An aspartate, set beside a glutamate at the edge of a hydrophobic helical surface, is the most distinctive residue of this site. The target is a type II toxin-antitoxin system VapC family toxin from the Terrabacteria group, possibly a single domain, and the binder is a nanobody. All structures and binding effects are a prediction model's estimates, not measurements.

Target: MKIVLDTNVLSELMKPQGSQTVKSWVAAQPRENLFTTSINQAEILGGIAIMPEGKRSKALQELAQAMFTEDFAGQILVFDSDSANCFAQITSDRRKKGKPIA

Starting nanobody: QVKLEESGGGSVQAGGSLRLSCAASGHFFIIHSMGWFRQVPGKEREGVARIGILIGRTWYADSVRDRFTISQDNAKNTVYLQMNSLKLEDTAIYYCTLRVVDEDEEDPLYEVWGQGTQVTVSS

The two are predicted to dock like this:
């Protein structure tokens, strides 16, 4: 079963002081089932791109690039018509099963 | 400063097992990944195994796949390399490495290397 990590979860993983509940939940999942989407990737990269230029934004940019190109290599779902249908089904199942507590 | 504490090396007969450990401490923004390279004197170093800390994804050199297992202790910034079915060609100096993000650096994503630990496999 594919588990899609959304932008909020990805953001928490990238923070040293991010939610331990989110980090522990991700760590408990089978790694081969952990995916994200090209839309979530765009949201993360876009959010960093509008930050003031500086050491923090550069650090987050490097971490995000490493996360998407290495941690999620081959596990980023490309958004198109077929992927949109699959994404909607996965999102509905997550809402029925509850959300991680922030 | 990031500091690495390495342990678990030593001598073993072929077919035996060893477990390496590497613990990271010190100042950093976040650890992206940890793992091992190895080097036989006179040869180029090679990657052995690595684990991404963000979601636990692992990578292995083909020469060690199915014999070595990398794992992490989520609470302690520590990774372990279980080395089974050791062969003579596994004899090398094993260097723990980690890739950190440190927002206080001009190049914020960089590698830190341990001092290395000797693994010797004999017949």
């Amino acid at each position: 079963m594919k588990i899609v990590l959304d932008t909020n979860v990805l953001s928490e993983l990238m923070k040293p002081q991010g939610s331990q509940t989110v980090k522990s939940w991700v760590a408990a999942q089978p790694r081969e089932n952990l995916f994200t989407t090209s839309i979530n990737q765009a949201e993360i990269l876009g959010g960093i791109a509008i930050m003031p230029e500086g050491k923090r934004s550069k650090a987050l940019q490097e971490l995000a690039q490493a996360m998407f190109t290495e941690d999620f290599a081959g596990q980023i779902l490309v958004f198109d018509s077929d992927s949109a249908n699959c994404f909607a089904q996965i999102t509905s199942d997550r809402r029925k099963k509850g959300k991680p507590i922030a | 400063q990031v500091k690495l504490e390495e342990s678990g090396g030593g001598s073993v007969q072929a077919g035996g097992s060893l477990r390496l450990s590497c613990a990271a401490s010190g100042h950093f923004f976040i650890i992206h990944s940890m793992g091992w390279f190895r080097q036989v004197p006179g040869k180029e170093r090679e990657g052995v195994a690595r684990i991404g800390i963000l979601i636990g994804r692992t990578w292995y050199a083909d020469s060690v796949r199915d014999r070595f297992t990398i794992s992490q202790d989520n609470a302690k910034n520590t990774v372990y390399l279980q080395m089974n079915s050791l062969k003579l060609e596994d004899t090398a100096i094993y260097y723990c490495t980690l890739r950190v993000v440190d927002e206080d650096e001009e190049d914020p994503l960089y590698e830190v290397w341990g001092q290395g630990t000797q693994v010797t496999v004999s017949s």

Numbering is sequential along each chain rather than by an antibody scheme. Edited residues belong to the binder, and the residues they contact belong to the target.

The first candidate combines I30M, G52L and E103T. Ile30 in CDR1 packs against Met14 and Leu63, Gly52 in CDR2 has no steady contact, and Glu103 in CDR3 forms a salt bridge with Arg56. Carrying these edits, the binder is predicted to attach more firmly. Met30 lies along Met14, Lys15 and Pro16, Leu52 meets Glu70 and Asp71, and Thr103 rests on Arg56 and Ala59. Broader packing may explain the gain, though no single edit can be credited. All three are carried forward.

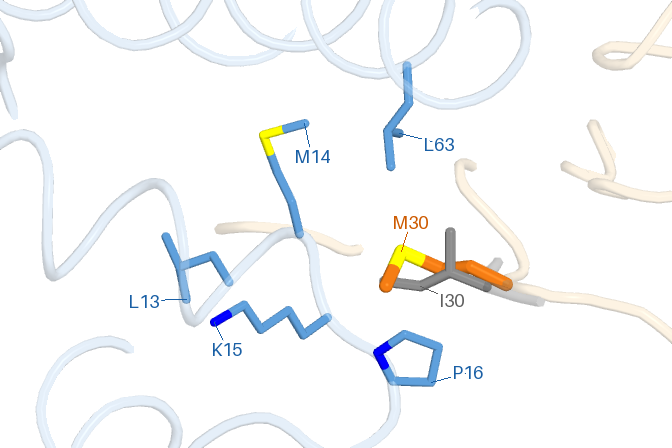
I30M near Met14, Lys15 and Pro16, with the old side chain gray, the new one orange and target residues blue. Only one of the repeated predictions is pictured each time, with dashes for its possible hydrogen bonds; the text goes by what most predictions agree on, which may be fewer bonds.

I55M changes a CDR2 isoleucine that contacts Val26, Leu34, Asp71 and Phe72 and hydrogen-bonds to Arg31 through the backbone. According to the prediction, this variant binds worse than the best design so far. Methionine keeps only Leu34 and Phe72, suggesting that the branched isoleucine fits this patch better.

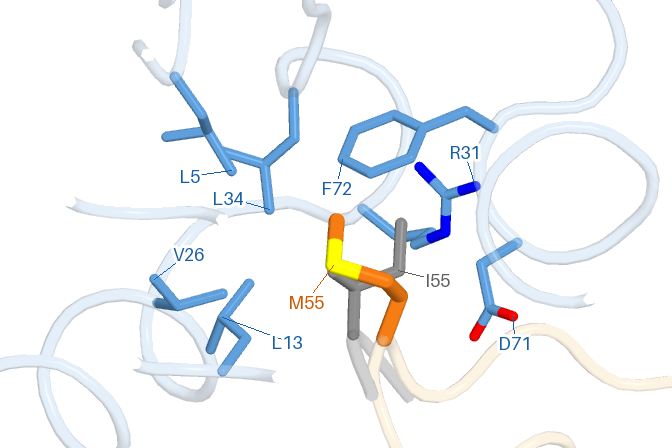
I55M among Val26, Arg31, Leu34 and Phe72.

L52R, R57Y and R99H come together. Leu52 packs on Glu70 and Asp71, Arg57 in CDR2 hydrogen-bonds to Gln75 and the backbone of Glu70, Asp71 and Ala73, and Arg99 in CDR3 pairs with Glu70. The binder bearing these edits is expected to engage far less tightly. No reliable pose emerges, so the loss cannot be traced to particular contacts.

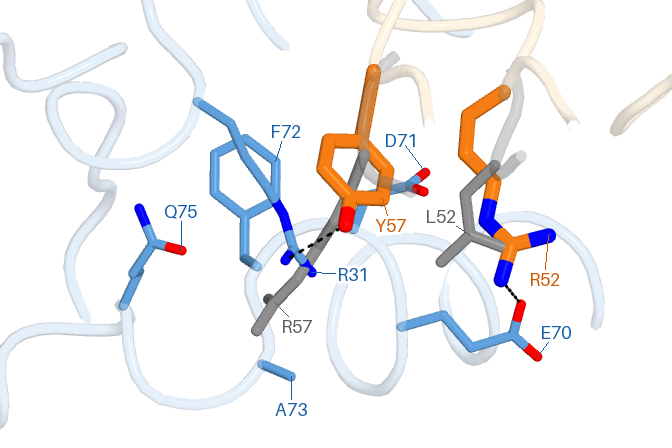
R57Y and L52R near Glu70, Asp71, Ala73 and Gln75.

D104E lengthens a CDR3 aspartate that only grazes Lys55. In the model, it makes essentially no difference to binding and is not kept. Glutamate stays equally peripheral.

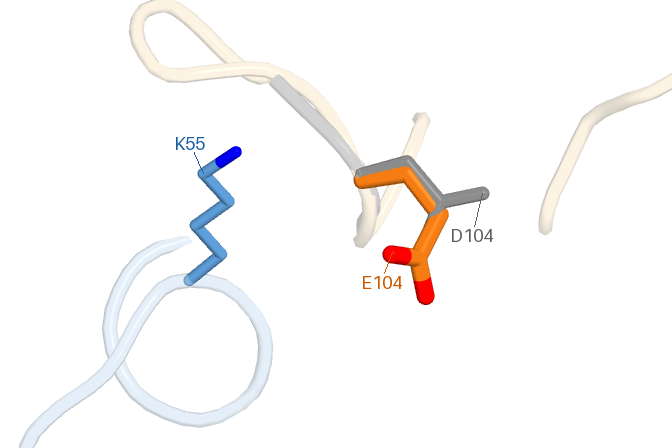
D104E beside Lys55.

F29R replaces a CDR1 ring that lies against Pro16 and Leu60. If the binder acquires it, the complex is predicted to be much less stable. Arginine only brushes Pro16, and CDR3 loses contacts with Ala59 and Lys55. A flexible, charged chain is probably a poor cover for this nonpolar patch.

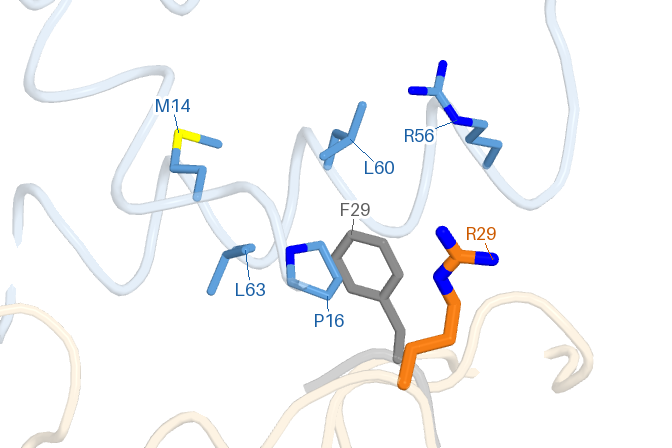
F29R near Pro16 and Leu60.

The next candidate joins L54K, I55T and E105H. Leu54 in CDR2 packs against Met67 and Asp71, Ile55 occupies the patch around Leu34 and Phe72, and Glu105 in CDR3 hardly reaches Lys55. The variant is computed to be strongly affinity-lowering. Its placement on the target is uncertain. Making two neighboring hydrophobic residues polar is a plausible but unisolated cause.

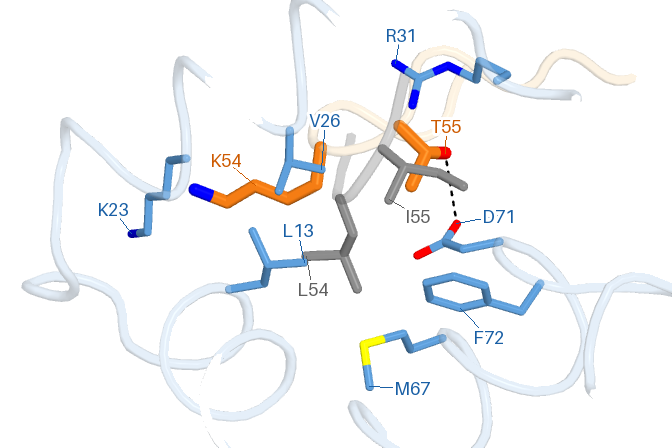
I55T and L54K near Val26, Met67, Asp71 and Phe72.

H32R, R99Y and V101L follow. His32 in CDR1 touches Leu63 and Ala66 and hydrogen-bonds to Asp71, Arg99 pairs with Glu70, and Val101 in CDR3 skims Ala59 and Leu63. With these edits, the binder is expected to attach far less firmly. Arg32 forms salt bridges with Glu70 and Asp71 and Leu101 packs on Ala59 and Leu63, but Tyr99 has no steady partner. The new contacts apparently fail to offset what the native residues provide.

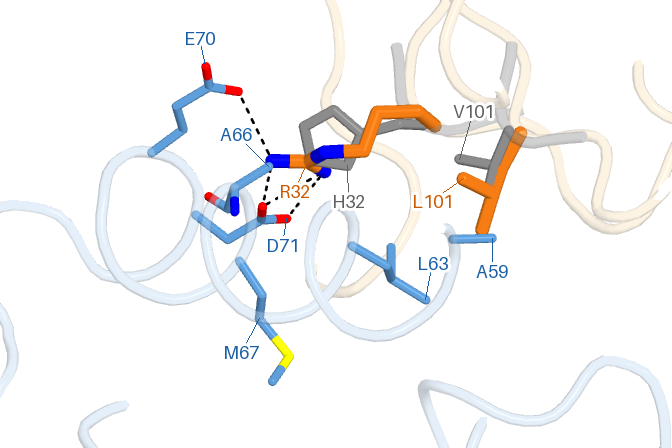
H32R and V101L near Ala59, Leu63, Glu70 and Asp71.

L52R now appears alone, replacing the leucine against Glu70 and Asp71. The prediction has it binding far worse than the best design so far. No dependable pose forms, perhaps because arginine cannot fit despite the acids nearby. This edit alone could account for the loss seen in its earlier combination.

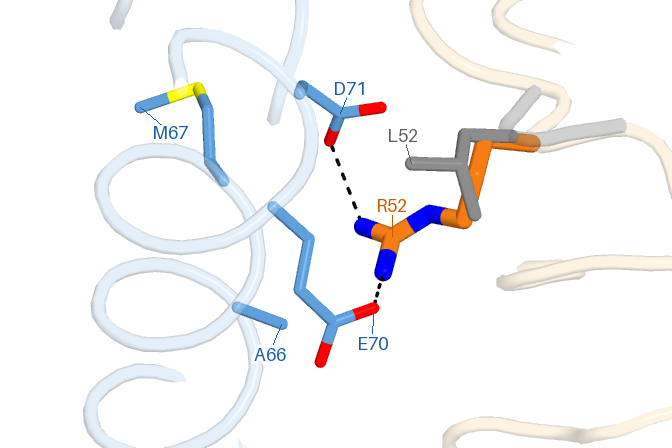
L52R beside Glu70 and Asp71.

D104N removes the charge from the aspartate on the fringe of Lys55. The binder bearing it is modelled to engage about as tightly as the best design so far, which stays unchanged. Asparagine also just grazes Lys55, so the charge seems unimportant.

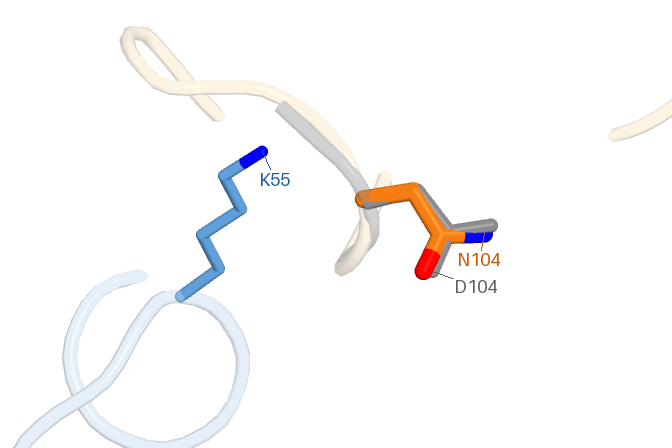
D104N beside Lys55.

L109M alters a CDR3 leucine that packs only on Glu62. On the model's reading, it is a gain for binding. Methionine keeps Glu62 and extends to Leu63 and Ala66, probably because its longer, unbranched chain reaches the helix's nonpolar face. The edit is carried forward.

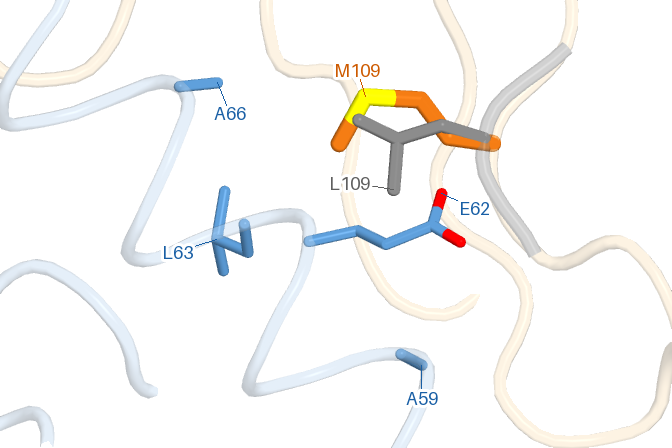
L109M against Glu62, Leu63 and Ala66.

I53F, R99Y and D107S are tried together. Ile53 in CDR2 scarcely meets Asp71, Arg99 pairs with Glu70, and Asp107 in CDR3 sits near the like-charged Glu62. With these edits, the complex is predicted to be less stable. Phe53 remains marginal, and neither Tyr99 nor Ser107 holds a contact. Losing the salt bridge may outweigh any relief of repulsion.

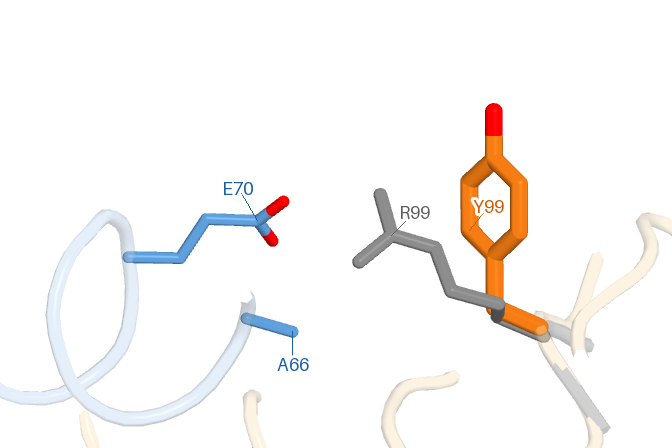
R99Y near Ala66 and Glu70.

H32L replaces the histidine that touches Leu63 and Ala66 and hydrogen-bonds to Asp71. The prediction classes it as strongly affinity-lowering. The binder has no reliable pose. Leucine cannot hydrogen-bond to the aspartate, a likely reason for the loss.

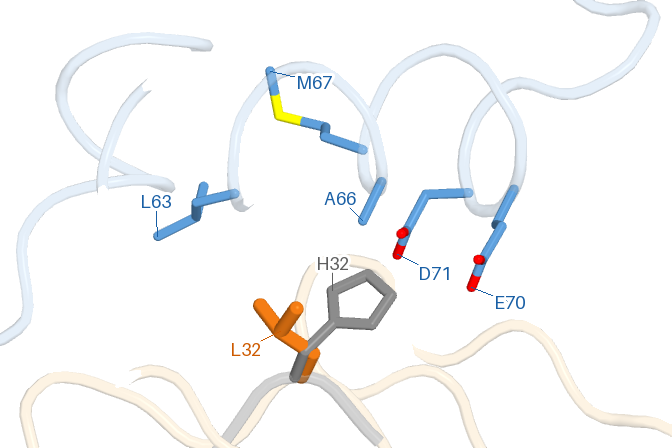
H32L near Leu63, Ala66 and Asp71.

E106T changes a CDR3 glutamate that has a backbone hydrogen bond with Lys58. Carrying it, the binder is expected to attach with about equal firmness, and the edit is set aside. Threonine retains the bond, which presumably does not need the acidic side chain.

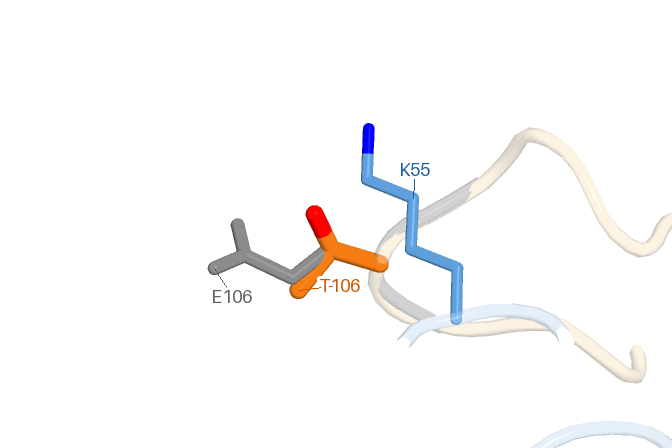
E106T near Lys55.

L52G restores the original glycine, removing the packing on Glu70 and Asp71. By prediction, it binds about as well as the best design so far, which keeps its leucine. Glycine barely reaches Asp71, so Leu52 seems to add little here, and the first candidate's gain may owe more to its other edits.

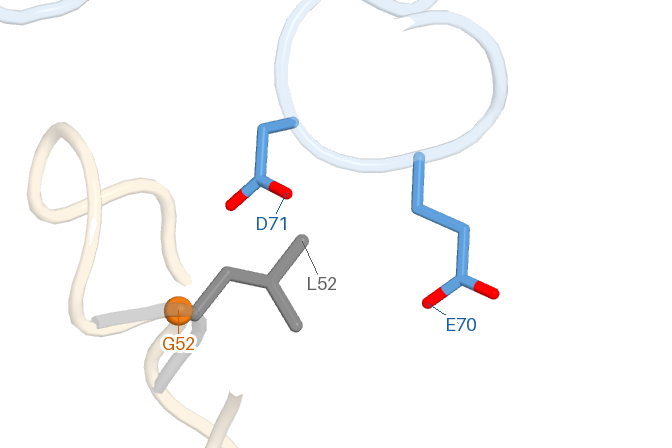
L52G beside Glu70 and Asp71.

L52I puts an isomer in place of the same leucine on Glu70 and Asp71. This binder is computed to engage far less tightly than the best design so far. Isoleucine touches the same residues, so the contacts do not explain the result. Branching next to the backbone may be poorly accommodated.

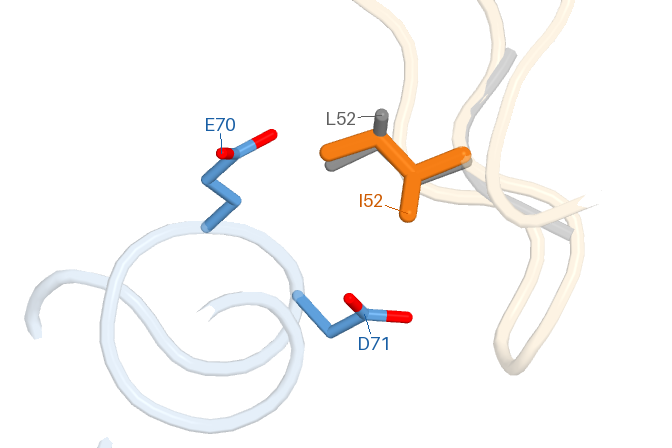
L52I beside Glu70 and Asp71.

G56K adds a side chain to a CDR2 glycine that lightly touches Arg31. As modelled, it is neutral for binding and is not kept. Lysine reaches Ala27, apparently too peripheral a contact to matter.

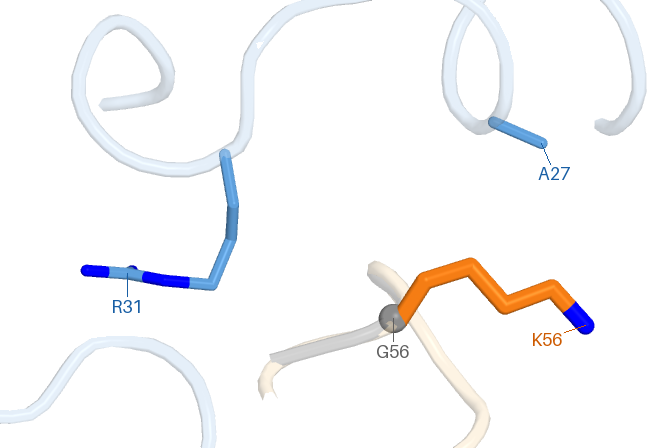
G56K near Ala27 and Arg31.

L52S trades the leucine on Glu70 and Asp71 for a small polar residue. Should the binder acquire it, the complex is expected to be less stable. Serine hydrogen-bonds to Asp71, while the binder's Ile55 loses Leu34. Since glycine is tolerated, the hydroxyl is a likelier cause than the lost bulk.

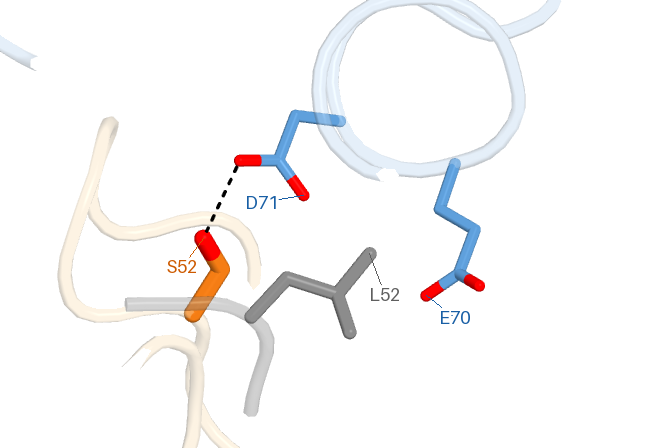
L52S beside Glu70 and Asp71.

L54F enlarges the leucine that packs against Met67 and Asp71. The variant is predicted to be affinity-enhancing. Phenylalanine keeps both partners, adds Leu13, Met14 and Leu63, and gains a backbone hydrogen bond with Asp71. The ring probably fills a hydrophobic pocket that leucine only partly occupies, outweighing some packing lost by the binder's His32 and Ile55. The edit is kept.

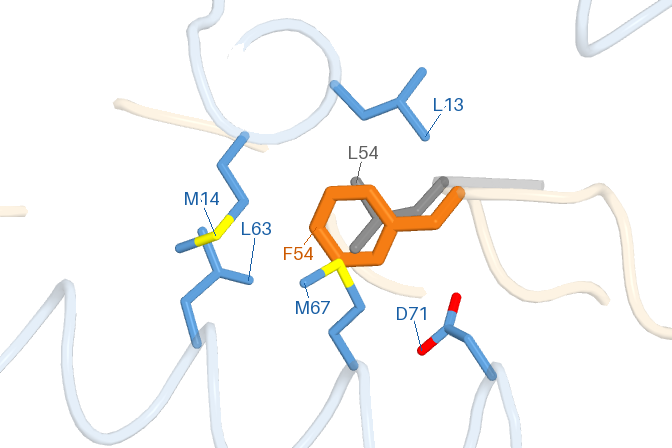
L54F among Leu13, Met14, Leu63, Met67 and Asp71.

The best design overall carries I30M, G52L, L54F, E103T and L109M. Its interface is confidently modelled, and it is predicted to bind far better than the starting nanobody.

Final nanobody: QVKLEESGGGSVQAGGSLRLSCAASGHFFMIHSMGWFRQVPGKEREGVARILIFIGRTWYADSVRDRFTISQDNAKNTVYLQMNSLKLEDTAIYYCTLRVVDTDEEDPMYEVWGQGTQVTVSS

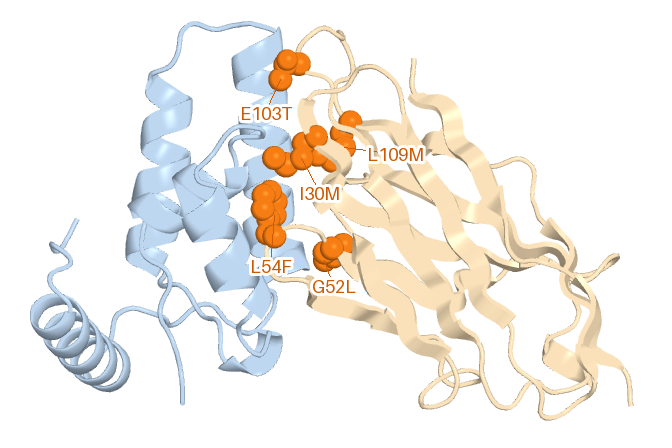
The final complex, with the target pale blue, the binder pale orange and side chains that differ from the start as orange spheres.

The predictions favor hydrophobic coverage of the target surface around Met14 and Leu63. In the binder, this means phenylalanine at 54 in the pocket, phenylalanine at 29 over Pro16 and Leu60, isoleucine at 55 against Leu34 and Phe72, and methionine at 109 along the helix. Met30 and Thr103 also add packing, though neither is tested alone.

At the target's acidic edge, the predictions favor binder His32 hydrogen-bonded to Asp71. Binder Arg99 at Glu70 and Arg57 along the adjoining backbone also appear worth keeping, although both are changed only in combinations. Binder positions 56, 104 and 106 tolerate the edits tried. The edits to avoid are arginine at 29, leucine at 32, methionine at 55, and arginine, isoleucine or serine at 52, where leucine and glycine both serve.